# Reading the interface of a minibinder against an AAA-ATPase

The binder covers a surface of this AAA-ATPase made of two helices, a short strand and the loops beside them. It offers exposed nonpolar side chains, scattered charges and a glycine-rich loop with backbone groups free for hydrogen bonding.

Target: MTNLPKAYNELVSLLLTEDDRVKFEWAIGAVFNGGPPNIVIIHGGAGSGKSTLLNIVRKVLMAPTRVNYAPRVVFQHDGYFETDQDTYVFAANNNPDNGFEPGAIHIFTTGDRVPVNKHYVLMEQINSEIAPVAEHCIDVYRNNDFQENNR

Starting binder, 90 residues: HMSKKERKKLKKLREGFEDLLEEMEEAKEQGSGEDPQEMVIEFLQEFDADEDILQMFQDDLQEVQENNPNFDPKNYDHMMFFIEAFLDRL

A model of the two together, with the target as the first chain:
Amino acid sequence: MTNLPKAYNELVSLLLTEDDRVKFEWAIGAVFNGGPPNIVIIHGGAGSGKSTLLNIVRKVLMAPTRVNYAPRVVFQHDGYFETDQDTYVFAANNNPDNGFEPGAIHIFTTGDRVPVNKHYVLMEQINSEIAPVAEHCIDVYRNNDFQENNR
Amino acid sequence: HMSKKERKKLKKLREGFEDLLEEMEEAKEQGSGEDPQEMVIEFLQEFDADEDILQMFQDDLQEVQENNPNFDPKNYDHMMFFIEAFLDRL
Repeated sequence: MTNLPKAYNELVSLLLTEDDRVKFEWAIGAVFNGGPPNIVIIHGGAGSGKSTLLNIVRKVLMAPTRVNYAPRVVFQHDGYFETDQDTYVFAANNNPDNGFEPGAIHIFTTGDRVPVNKHYVLMEQINSEIAPVAEHCIDVYRNNDFQENNR
Repeated sequence: HMSKKERKKLKKLREGFEDLLEEMEEAKEQGSGEDPQEMVIEFLQEFDADEDILQMFQDDLQEVQENNPNFDPKNYDHMMFFIEAFLDRL
């Protein structure tokens, strides 16, 4: 029996629309399943939750799951910089002029600010939910053909 | 627009906090006995952070402490959760 990811659901629902949340979860699942896409860019201004979303990715990818796959993953906080095609990239971008990267999944925060105390509390609670979140993302990837449906 | 120098300095600050988080995780796993509050203070002193960023860090930490009576700045997990929330402000 796994715990429901209540704190995770609350935080990501504040930071992302339902459509962009599916992209976010699908992108994490791609890493676990070893599939495309390999470039994810999260857009938003300061205080919009970009670093929080990247930290969630980092925590989830470290979780013990049934999938034993460890690709190269990098996190970029100052916009996207080109890497090789064998590396998964999760990048945060606050510069609207840095918009387009072909083949990347683009995720946009809602722009709603989350007060620092609520951030802290949710991050504390999310730490006990990491494994269920990882398993959820694996399932999202396996059960969806997101790229074809979102062309 | 921020200058190239300002962007480079901010990038290095974010990278420094990420390194600090890794150091805290290692210290916790090794049972080193280091004080995570002192680790943060030493990092901020060495980094020569902008006064505005230092004030924002102090104000945010005070808000978290006031609203979370169980918050312990000597607890690695508590301090790391705060730093993670703070990083989003940069």

All structures and binding effects here are inferred by computation, not observed. Each trial mutates the incumbent, the best binder so far, and is compared with it.

## 1. What do N67P and F81W do?

The pair is predicted to be very harmful, and no reliable binding mode emerges. The incumbent's N67, in helix 3, touches target N117, while F81, in helix 4, lies against target Y120, E124 and N127. Proline may disrupt the helix, or tryptophan may be too bulky.

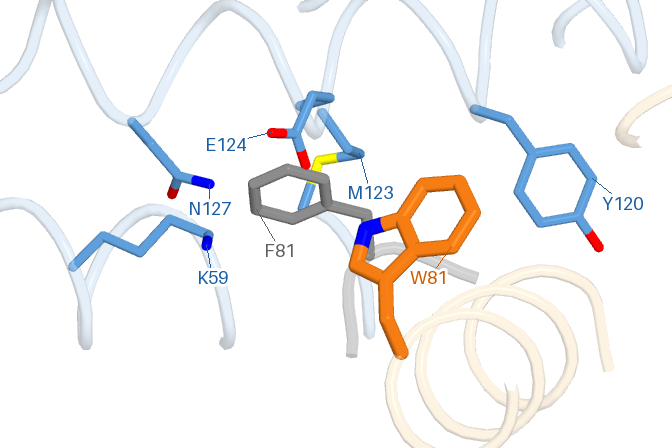
F81W beside target Y120, M123 and E124, with the old side chain gray, the new one orange and target residues blue. Only one of the repeated predictions is pictured each time, with dashes for its possible hydrogen bonds; the text goes by what most predictions agree on, which may be fewer bonds.

## 2. How do D60T and A85L fare?

They rank far worse, leaving the binder's placement uncertain. Before mutation, D60 in helix 3 meets target V116, and A85 in helix 4 meets target H119. Leucine could crowd that spot, but either mutation may be responsible.

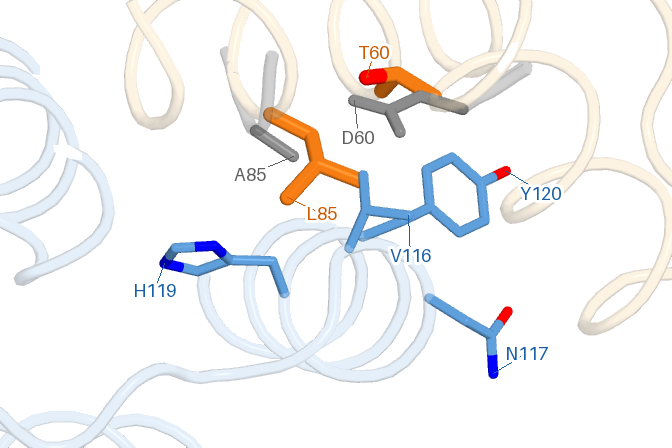
A85L and D60T, overlaid on the earlier pose, near target V116 and H119.

## 3. What about D60M?

D60M is predicted to be strongly deleterious, with no dependable pose. Methionine looks like a natural partner for target V116, so the contact does not explain the result.

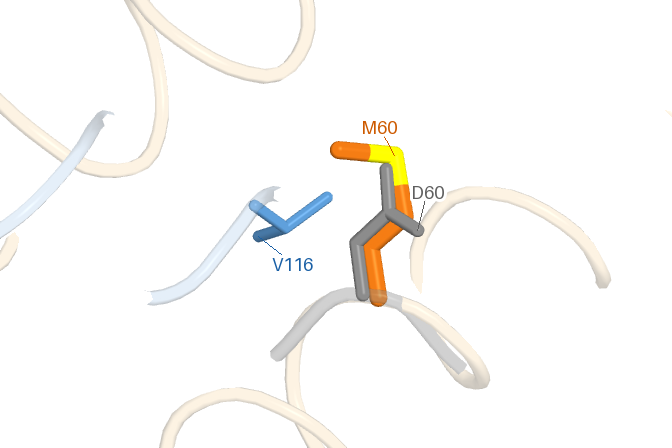
D60M beside target V116.

## 4. What does A85G change?

A85G ranks far better and becomes the incumbent. Without its methyl group, position 85 only grazes target H119, and the binder resettles. In helix 1, R7 reaches target N94 and R14 hydrogen-bonds to target S51, while E18 loses its bond to target H77. Binder F81 gains target M123. Removing the side chain may give helix 4 room to seat differently, outweighing glycine's usual cost to a helix.

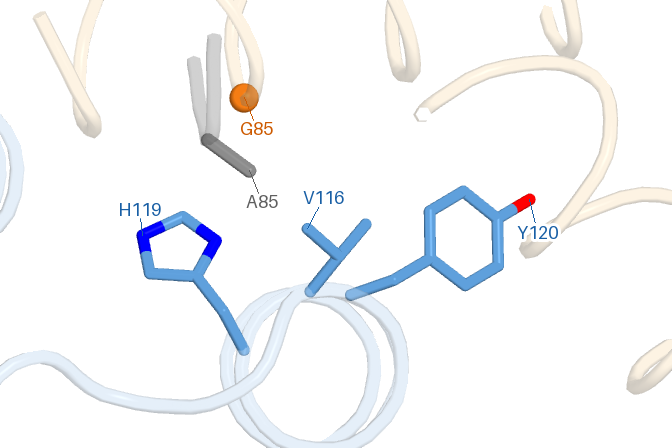
A85G near target V116, H119 and Y120.

## 5. What happens with F81T?

The mutation is predicted to be very harmful. Threonine touches the same target residues as the incumbent's phenylalanine, Y120, M123 and E124, but a small polar side chain probably covers them less well than a ring.

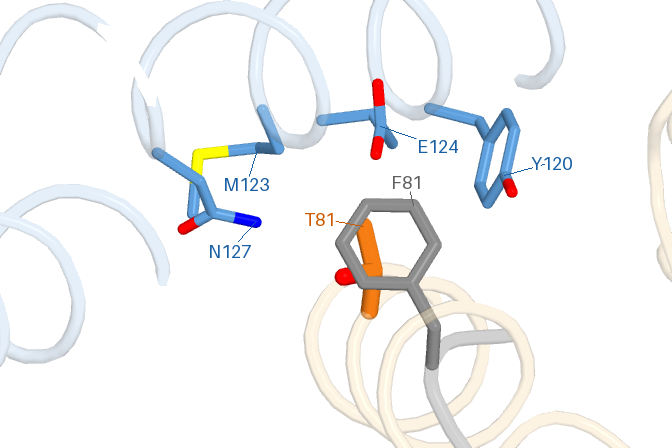
F81T against target Y120, M123 and E124.

## 6. How does E18F rank?

It ranks far worse. The incumbent's E18, in helix 1, has no lasting partner, whereas phenylalanine reaches target S51 and H77. The binder moves, and its N-terminal end leaves target N94, N95 and P96. This fairly polar site may repay the ring poorly.

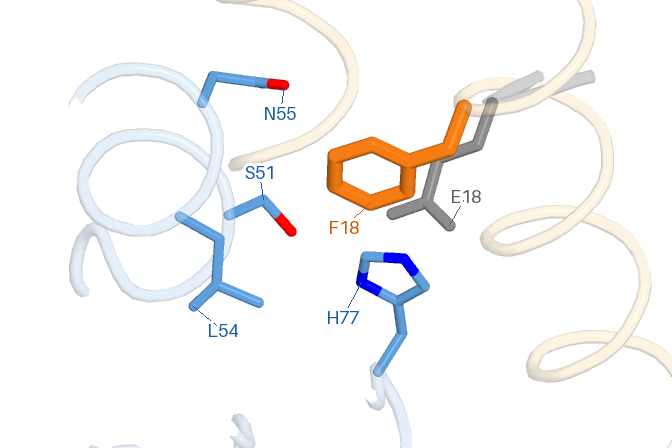
E18F near target S51 and H77, with the old binder overlaid on the new pose.

## 7. What do E18F and R89E do together?

The combination is predicted to be strongly deleterious. Binder F18 again meets target H77. In helix 4, R89 rests against target V116 and hydrogen-bonds to H119, whereas glutamate only brushes the area. That loss may matter, though E18F fares badly without it.

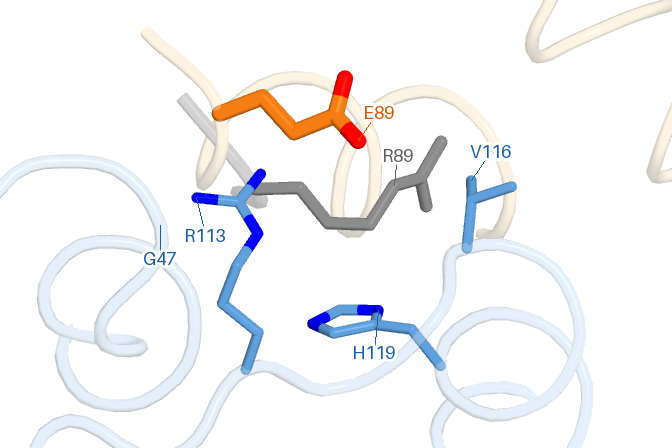
R89E near target R113, V116 and H119.

## 8. And E15K with F81T?

This pair ranks far worse. Position 15, in helix 1, has no stable target contact with either charge, and T81 again lies against target Y120, M123 and E124. Losing the ring may be explanation enough, given trial 5.

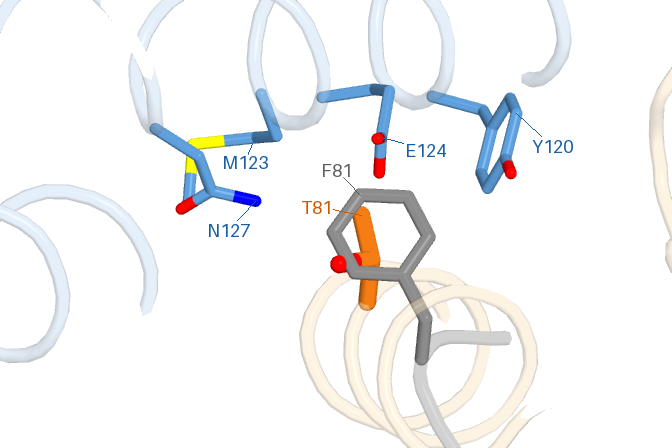
F81T beside target Y120, M123 and E124.

## 9. What follows from L87Q and R89E?

They are predicted to be very harmful, and the model cannot place the binder reliably. The incumbent's L87, in helix 4, only skims target S51, while R89 engages target V116 and H119. The charge reversal is a suspect but is not isolated.

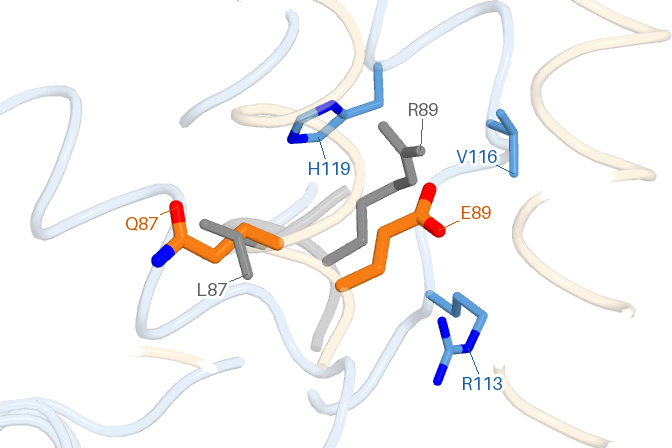
R89E and L87Q, overlaid on the earlier pose, with target R113, V116 and H119.

## 10. How do R14K and D60M compare?

The variant ranks far worse. Binder K14 stays against target H77 and forms a salt bridge with D78, but lacks arginine's hydrogen bond to S51. Binder M60 scarcely reaches target V116, and the binder shifts. D60M also hurts in trial 3, so lysine's share is unclear.

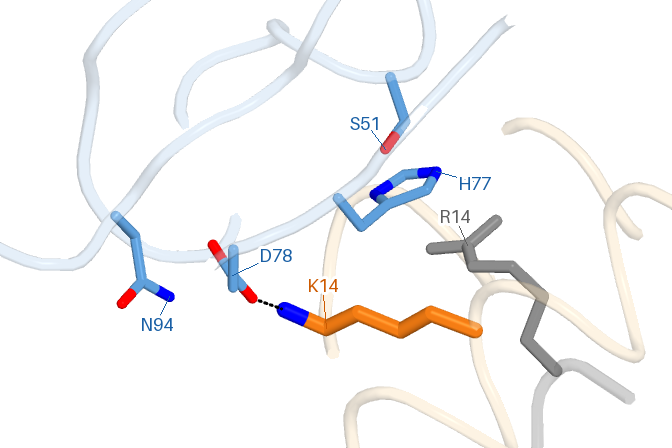
R14K among target S51, H77 and D78.

## 11. What does L87Q do alone?

L87Q is predicted to be harmful. Where leucine skims target S51, glutamine sits against it and hydrogen-bonds to target N55 and H77. However, the binder moves, bringing its R14 near the like-charged target K50 and pulling its R7 off target N94 and N95. These costs may outweigh the new bonds.

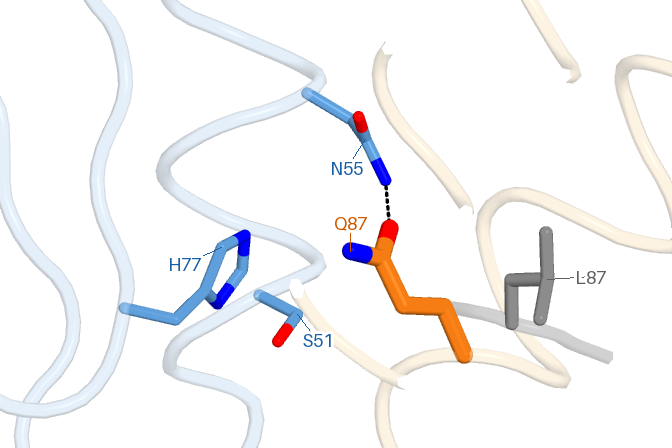
L87Q with target S51, N55 and H77.

## 12. What about R7N and N67S?

Together they rank far worse, with no trustworthy pose. Both mutations shorten binder side chains that touch the target, R7 at N94 and N95, and N67 at N117. Lost reach at either site could contribute.

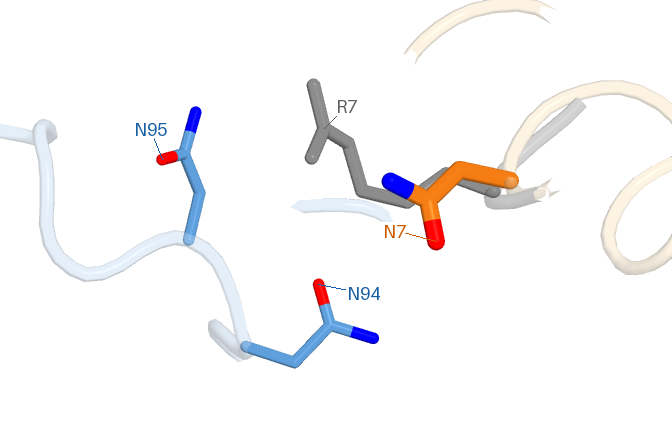
R7N, overlaid on the earlier pose, near target N94 and N95.

## 13. What is the effect of R14E and V64T?

The predicted effect is strongly deleterious, and the binding mode is unresolved. R14E replaces the partner of target S51 and H77 with a negative charge near target D78. V64T, in helix 3, adds a hydroxyl where valine meets target Y120. Either could be costly.

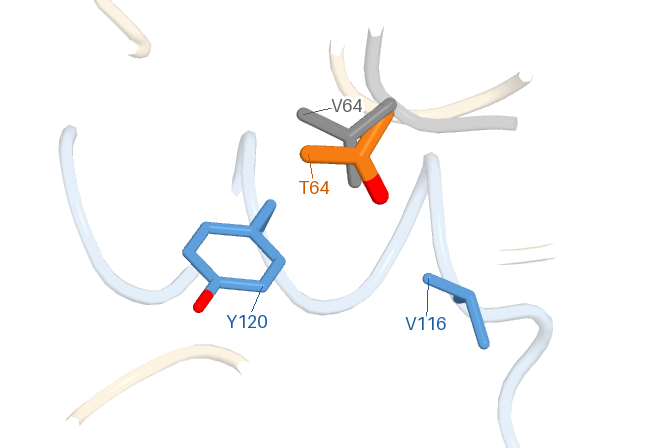
V64T near target V116 and Y120.

## 14. How do K11R and V64R fare?

They rank far worse, and no convincing complex forms. In helix 1, K11R keeps the positive charge beside target D78. V64R is more drastic, putting a long, charged side chain at a nonpolar contact with target Y120, though its effect cannot be separated.

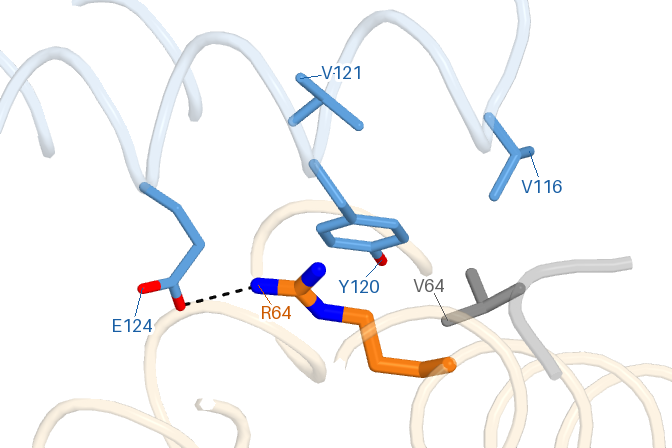
V64R near target Y120, V121 and E124.

## 15. What do D88S and R89L change?

These helix 4 mutations are predicted to be deleterious. Serine keeps aspartate's contacts with target S51 and T52 and its hydrogen bond to N55, but loses the backbone bonds with T52. Leucine still touches target V116 and H119, but gives up the H119 hydrogen bond while its backbone bonds to R113. Thinner polar anchoring may explain the drop.

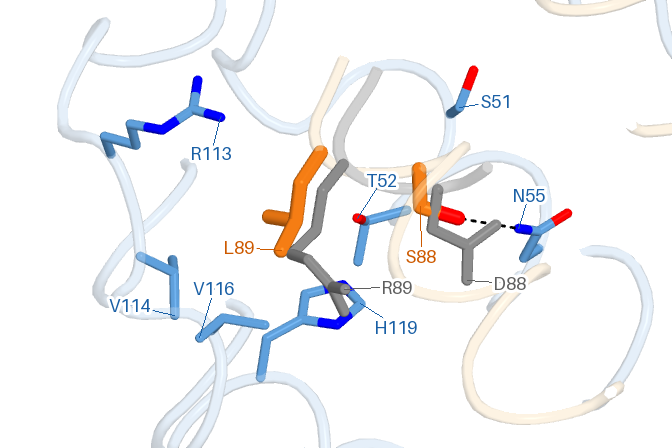
D88S and R89L near target S51, T52, N55, V116 and H119.

## 16. And R7I with V64L?

This variant ranks far worse, without a credible pose. Isoleucine is a poor chemical match for target N94 and N95, which binder R7 touches. Leucine stays nonpolar but changes the shape presented to target Y120. Neither is tested alone.

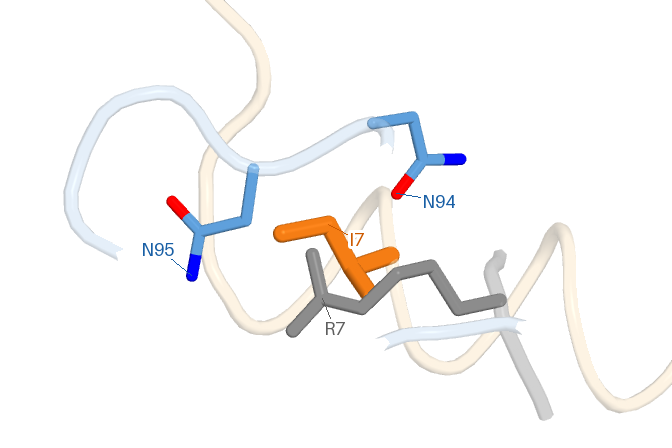
R7I beside target N94 and N95.

## 17. What happens when E18F joins L87Q?

The pair is predicted to be beneficial and becomes the incumbent, although each mutation alone ranks worse. The binder shifts, and F18 now lies against target L54 and F75, more natural partners for a ring than S51 and H77. Binder Q87 rests on target S51 and hydrogen-bonds to N55.

Along helix 1, K11 bonds to the backbone of target H77, R14 pairs with target D78, and E15 meets target Q76. The N-terminal contacts with target N94, N95 and P96 disappear, so they are evidently dispensable in this pose. Together, the mutations seem to favor a seating that neither reaches alone.

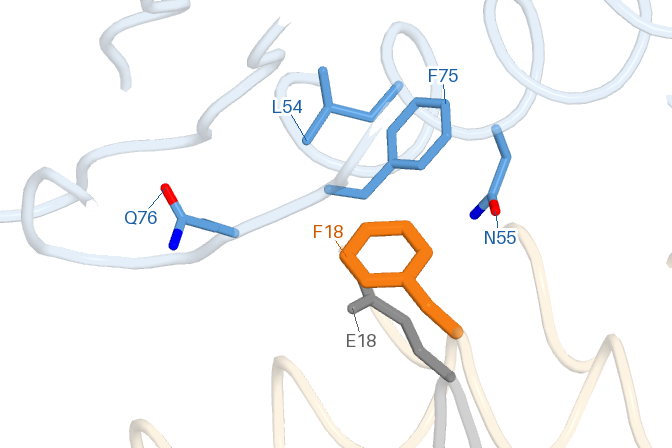
E18F near target L54 and F75, with the old binder overlaid on the new pose.

## What does this target want from a binder?

The best design carries E18F, A85G and L87Q. It ranks far better than the start, and its predicted interface is confident.

Final binder: HMSKKERKKLKKLREGFFDLLEEMEEAKEQGSGEDPQEMVIEFLQEFDADEDILQMFQDDLQEVQENNPNFDPKNYDHMMFFIEGFQDRL

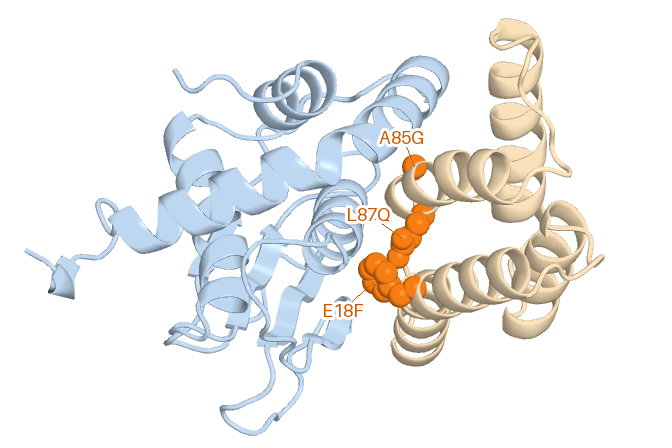
The final complex, with the target pale blue, the binder pale orange and the mutated side chains as orange spheres.

On helix 4, the predictions favor phenylalanine at 81 over target Y120 and M123, and glycine at 85. In the final model, binder E84 forms salt bridges with target R58 and K59, and R89 rests on target V116. Binder D88 accepts backbone hydrogen bonds from target S48 through S51 and pairs with K50, a setting well suited to a carboxylate.

On helix 1, they favor a ring at 18 against target L54 and F75, provided glutamine at 87 accompanies it, with positive side chains at 11 and 14 near target H77 and D78. On helix 3, the best design keeps D60, V64 and N67 against target V116, Y120 and N117, respectively, although the evidence for 64 and 67 comes only from paired mutations.

The predictions argue against threonine at 81, methionine at 60, and either E18F or L87Q alone. Less certainly, they disfavor bulk at 85 and negative charge at 14 or 89.